The starting design was a 73-residue, three-helix minibinder against RatA, the ribosome association toxin from Pseudomonadota. All three helices met a largely hydrophobic, helical face of the target, and the first also reached the neighbouring loops.

Target: MLLHKNLTIKASPQQVFDYWADFRHFQKFIPIIERIDILDDRRSRWIIHAPLSHRVTFESLITTFEPGKNLVWESRHADGFARGDLRLTESGENTHVELDFEYTLHRGWMRNIAQLVSHFGFPSLAFDHGLARIKEEIEKGNL

Starting binder: DKEEETAEIEKQLKEFIRFFKRQYRIMAKDSDGGSPNLKGLIAFLTKLLDILRENPEGFEERAERAMERVFAQ

Structure prediction before any mutation:
């Protein structure tokens, strides 16, 4: 599954980048995220609520760190893969944000449920909800 | 065995419904209303649970037809 999102945030690219690079902000706004623990300057541990199963724990690694421009992170788990790619460009006094998020899930009967969940647009909806909250928080700090 | 398999499927459907109801409430709290699409998902999973309870032996065929209608949309 590949999700592509874009939005404009009323803040500088550096402000957007600094907020996003601290992944702990996401645990407040993305409903399926229970907790994110920072392990070091490039690694974090994510605890996710998954349907049917208990919590899923995985580690994320930042693979590109370009302040104010580009942040890429990825993770691997026995049941899947995920990668986020955040690209920022100046848009007047604002920032144009392009976000690509890629993920793969592998399970038998759960694959049928995953197809149903995807058909109803839940992954895209969950991202839109989280992005709207992140935008609000960044803009609130900037006024 | 069929009875044990039916019970496991029912348990899984209930857990999905509970999970997505929780997500619906969280998202509704942060917006002026809940998502119509998420509400539709919950309703469909509830329909699958009803199908299972009404006709456990016919569940797979009935559920498949119901999913085909959704995917045809």

Every structure and outcome here is a computed prediction, with no experimental check. Each trial modified the best design so far, called the parent sequence. Residues belong to the binder unless identified as the target's.

Trial 1 tried F16Y and G40V, and predicted binding dropped. F16 in helix 1 had rested against target P51, L52 and I113, while G40 in helix 2 grazed target F120. Both substitutions added bulk, so crowding was plausible, but the variant could not be placed reliably.

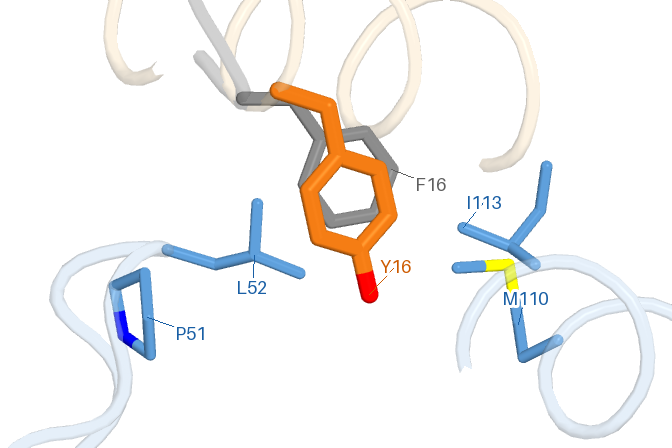
F16Y near target P51, L52, M110 and I113, with the old side chain gray, the new one orange and target residues blue. Here and below, any dashes link polar atoms that lie close in one sampled model; the discussion ignores those that don't recur across predictions.

In trial 2, the binder with F16A and D32P was predicted to outbind the parent sequence, and both substitutions were kept. A16 retained only target L52, while I9 and Q12 gained packing against target W109. Position 32 made no lasting contact either way. The smaller alanine may have let helix 1 resettle, or proline may have stiffened the start of helix 2.

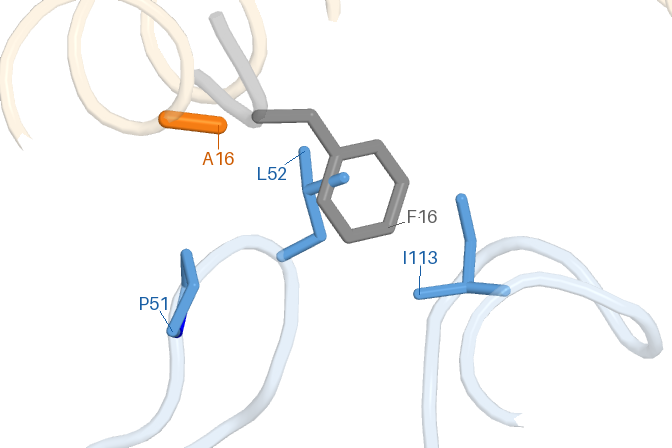
F16A beside target P51, L52 and I113.

The L13F, F59Y and V70S form in trial 3 gripped the target less tightly in the model. Positions 13 and 59 both left target W109, as did I9 and Q12, with F13 meeting target L52 instead. In helix 3, S70 kept the backbone hydrogen bond to target H119 but lacked valine's packing on target H119 and F120. Uncovering these rings was the likely cost.

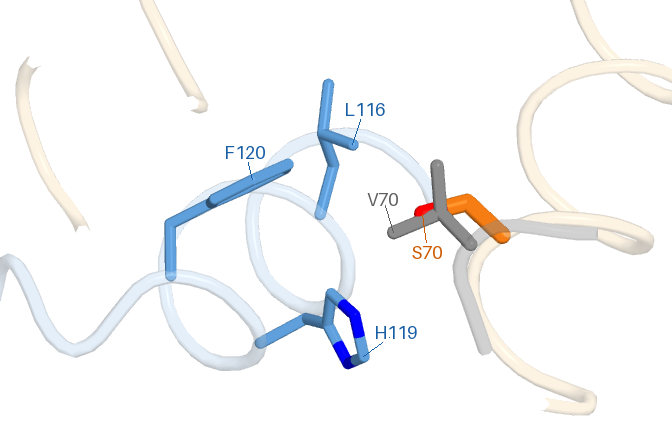
V70S beside target L116, H119 and F120.

In trial 4, there was reason to expect weaker binding from M27Y, D30E, E64Q and F71R. Y27 added target P31 and F122, E30 still held target H129, and Q64 made no stable contact. F71 had covered target N112, Q115, L116 and H119, whereas R71 reached only Q115. Trading that broad packing for a charged side chain may have outweighed the gains, although Q12 also lost target W109.

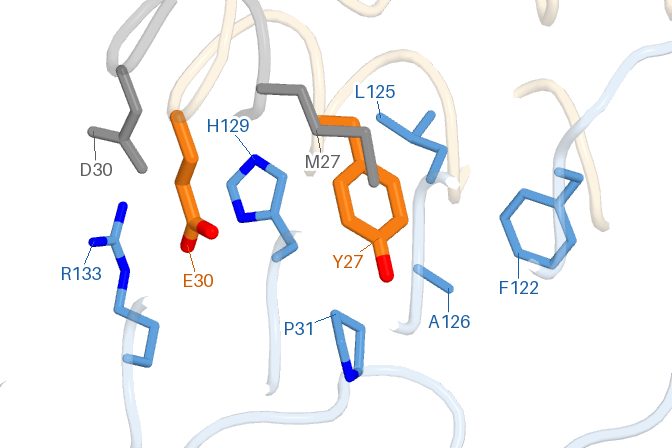
M27Y and D30E among target P31, F122, L125, A126, H129 and R133.

Incorporating A16F, V70A and F71M in trial 5 sharply reduced predicted affinity. No dependable complex emerged to explain why. The set restored bulk beside target L52 while trimming the side chain against target H119 and F120 and removing the ring next to it, so it may have disturbed two patches at once.

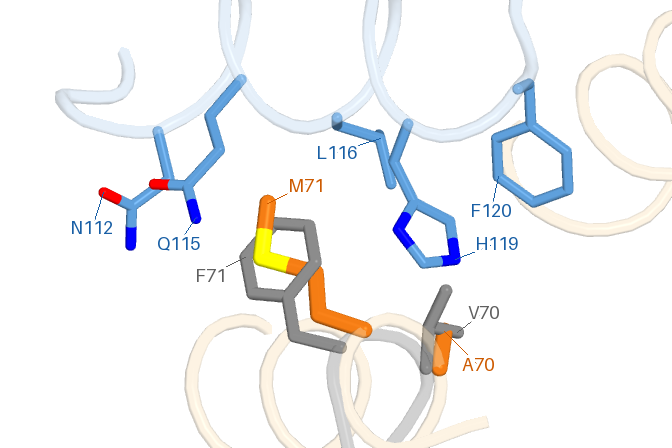
F71M and V70A, overlaid on the parent sequence's pose, near target Q115, L116, H119 and F120.

Trial 6 tried Q12N, L13H, F19K and M67K, and modelled binding fell steeply. Q12 and L13 had met target W109, F19 had touched target P31, P51 and F122, and M67 had lain against target M110 and L116. The variant's placement was uncertain, but putting lysines into such greasy sites was probably costly.

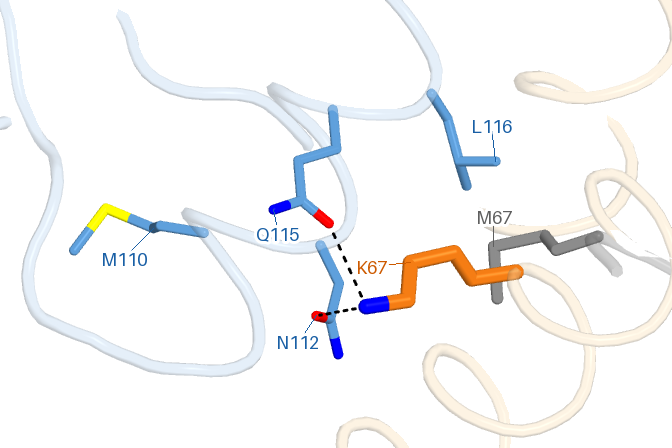
M67K near target M110, N112, Q115 and L116.

The binder with I9L and Q23D, trial 7, was predicted to fall far short of the parent sequence. I9 had touched target W109, and Q23 had lain against target P31 and F122. A short, charged aspartate seemed ill suited to those nonpolar rings, though there was no trustworthy structure to confirm it.

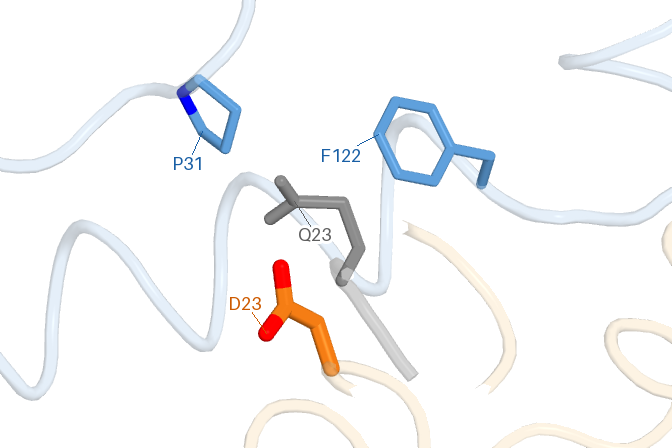
Q23D beside target P31 and F122.

In trial 8, the L13I, M27Q, D30V and L48K form had a much weaker computed grip. Its binding mode was unresolved. Valine could not replace D30's side-chain hydrogen bond to target H129, glutamine made the contact with target L125 and A126 more polar, and lysine put charge where leucine had met target M110. Reshaping position 13 beside target W109 might also have mattered.

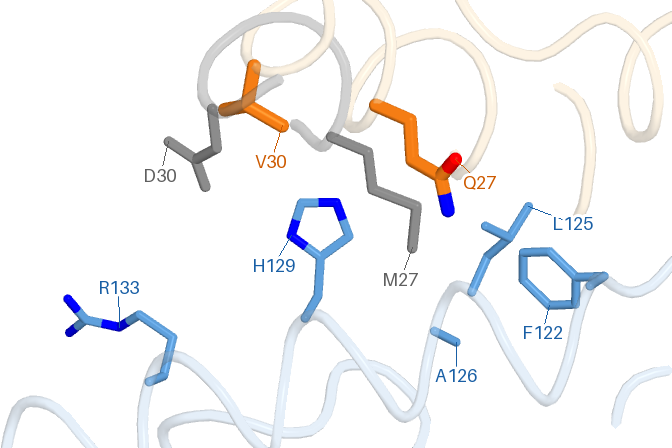
M27Q and D30V near target L125, A126, H129 and R133.

For trial 9, F19N and V70H were expected to make binding much weaker. No clear pose formed. Both put polar groups at hydrophobic contacts, position 19 against target P31, P51 and F122 and position 70 against target H119 and F120, which suggested a loss of nonpolar burial.

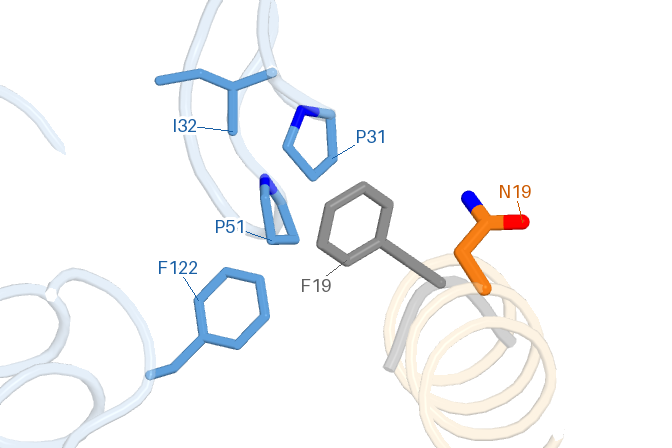
F19N, overlaid on the parent sequence's pose, near target P31, I32, P51 and F122.

Incorporating Q12F, S35I, N37W and V70N in trial 10 greatly lowered predicted affinity. F12 lacked the amide that had hydrogen-bonded to target W109, and positions 37 and 70 changed size or polarity beside target F120. S35 had only brushed target L125. Without a reliable complex, the cause remained open.

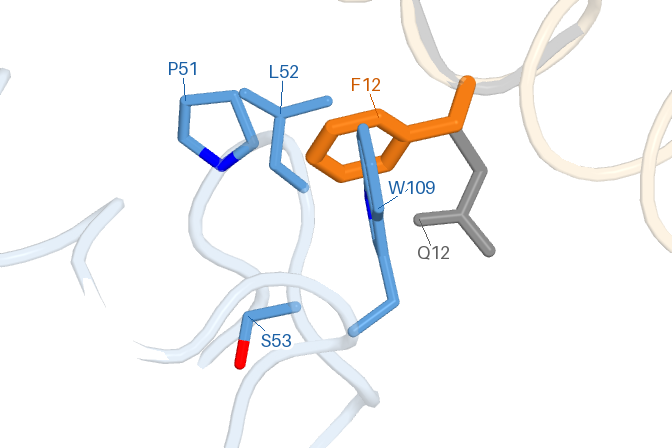
Q12F, overlaid on the parent sequence's pose, near target P51, L52, S53 and W109.

Trial 11 tried E15A, M27Y, G40A and F71M; predicted binding rose, and all four entered the parent sequence. Y27 extended methionine's contacts to target P31 and F122, A40 settled against target F120, and A15 brushed target P51. M71 kept target Q115, L116 and H119. Nearby, A16 gained a backbone-to-backbone hydrogen bond with target P51, and F19 reached target I32 and H49. Broader packing probably helped, but M27Y and F71M had each appeared in losing sets, and no single substitution could take the credit.

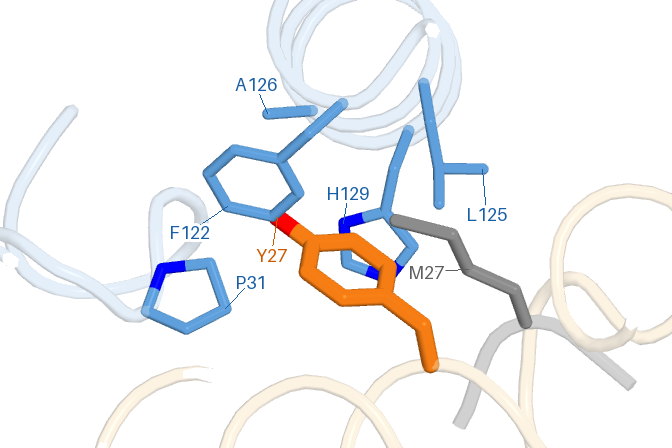
M27Y among target P31, F122, L125, A126 and H129.

In trial 12, the binder with F19W and L41K badly underperformed the parent sequence in the prediction. F19 had nestled among target I32, H49, A50, P51 and F122, and L41 against target L116, V117 and F120. The variant found no convincing position, perhaps because tryptophan was too large or lysine too costly to bury.

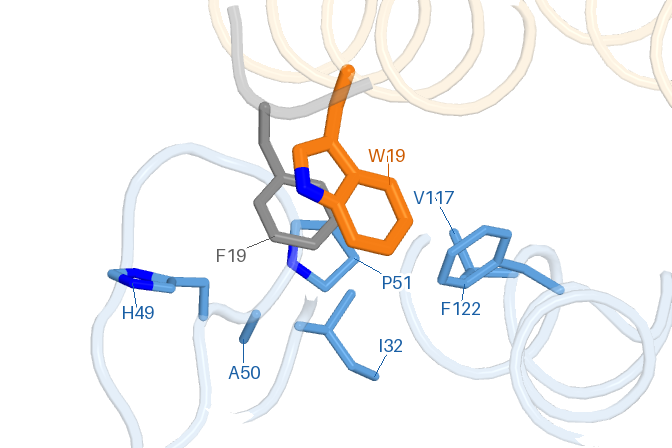
F19W among target I32, H49, A50, P51 and F122.

The I9L and M71R form in trial 13 was predicted to hold the target less tightly. L9 gained target W109, but R71 gave up target Q115 and L116 and only skimmed H119. As in trial 4, arginine seemed to cover this patch less well than a hydrophobic side chain.

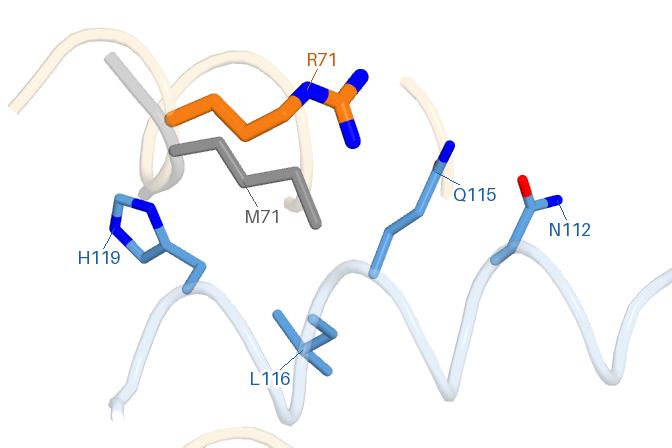
M71R near target N112, Q115, L116 and H119.

In trial 14, K11A, Y27M, G33Q and V70A gave reason to expect much weaker binding. Positions 11 and 33 stayed clear of the target. M27 lost target P31, and A70 lost target F120 despite keeping its backbone hydrogen bond to target H119, pointing to reduced packing as the likely cause.

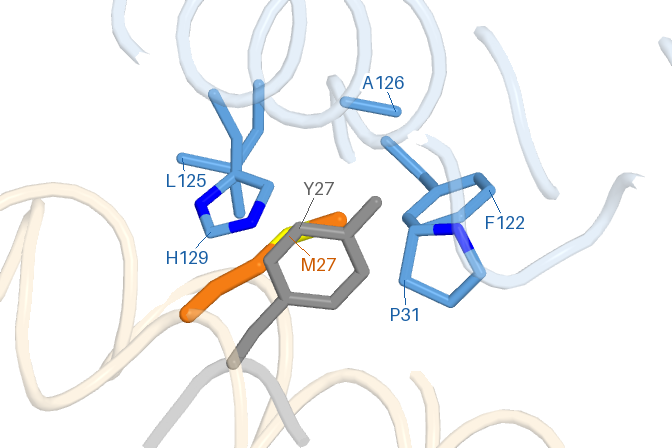
Y27M among target P31, F122, L125, A126 and H129.

Incorporating R22K, Q23P, F44T and V70A in trial 15 cut modelled affinity heavily. Position 22 remained outside the interface. P23 lost target F122 and may have distorted helix 1, since D30 also released target H129. T44 kept target L116 but lost target F120, which A70 now scarcely reached.

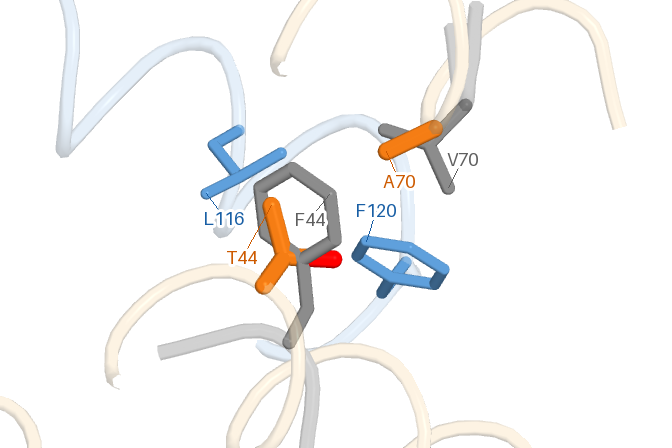
V70A and F44T beside target L116 and F120.

Trial 16 tried D30E, F44V and L45F; predicted binding rose strongly, and the set was kept. L45 had only grazed the target, whereas F45 packed against target I113, L116 and V117. V44 preserved the contacts with target L116 and F120, and E30 the hydrogen bond to target H129. N37 gained a hydrogen bond to the backbone of target F120, while V70 lost its own to target H119. Shifting the ring from position 44 to 45 plausibly seated helix 2 better, though the substitutions were not tested separately.

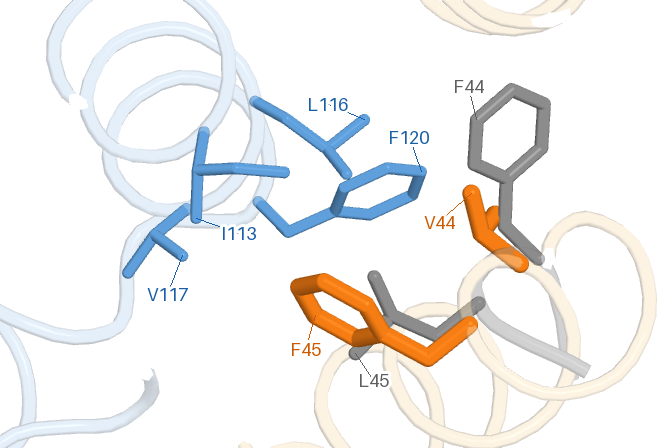
F44V and L45F beside target I113, L116, V117 and F120.

That design was the best overall, with a confidently modelled interface and far better predicted binding than the start. It carried E15A, F16A, M27Y, D30E, D32P, G40A, F44V, L45F and F71M.

Final binder: DKEEETAEIEKQLKAAIRFFKRQYRIYAKESPGGSPNLKALIAVFTKLLDILRENPEGFEERAERAMERVMAQ

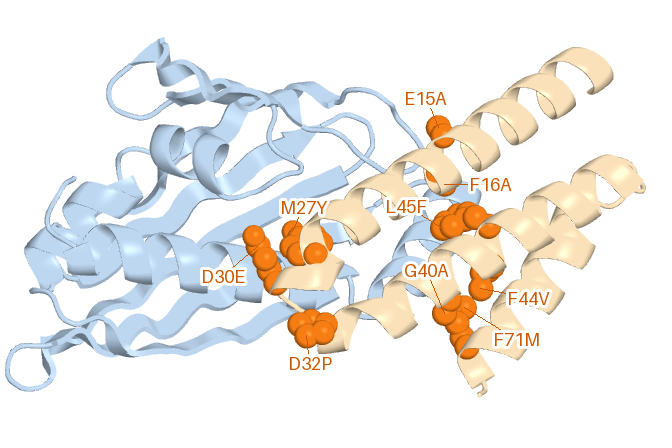
The final complex, with the target pale blue, the binder pale orange and side chains that differ from the start as orange spheres.

Overall, the predictions favored hydrophobic cover over target I113, L116, V117 and F120, supplied by A40, L41, V44 and F45 and flanked by M67, V70 and M71. Along helix 1, they favored leucine at 13 beside target W109, a small residue at 16, phenylalanines at 19 and 20 against target P51 and F122, and tyrosine at 27. Polar side chains suited sites with a hydrogen-bond partner: Q12 with target W109, E30 with target H129, and N37 with the backbone of target F120. Since substitutions always came in groups, the cautions were tentative: avoid charge at 19, 23, 41, 67 and 71, large rings at 16, proline at 23, and smaller or polar replacements for V70.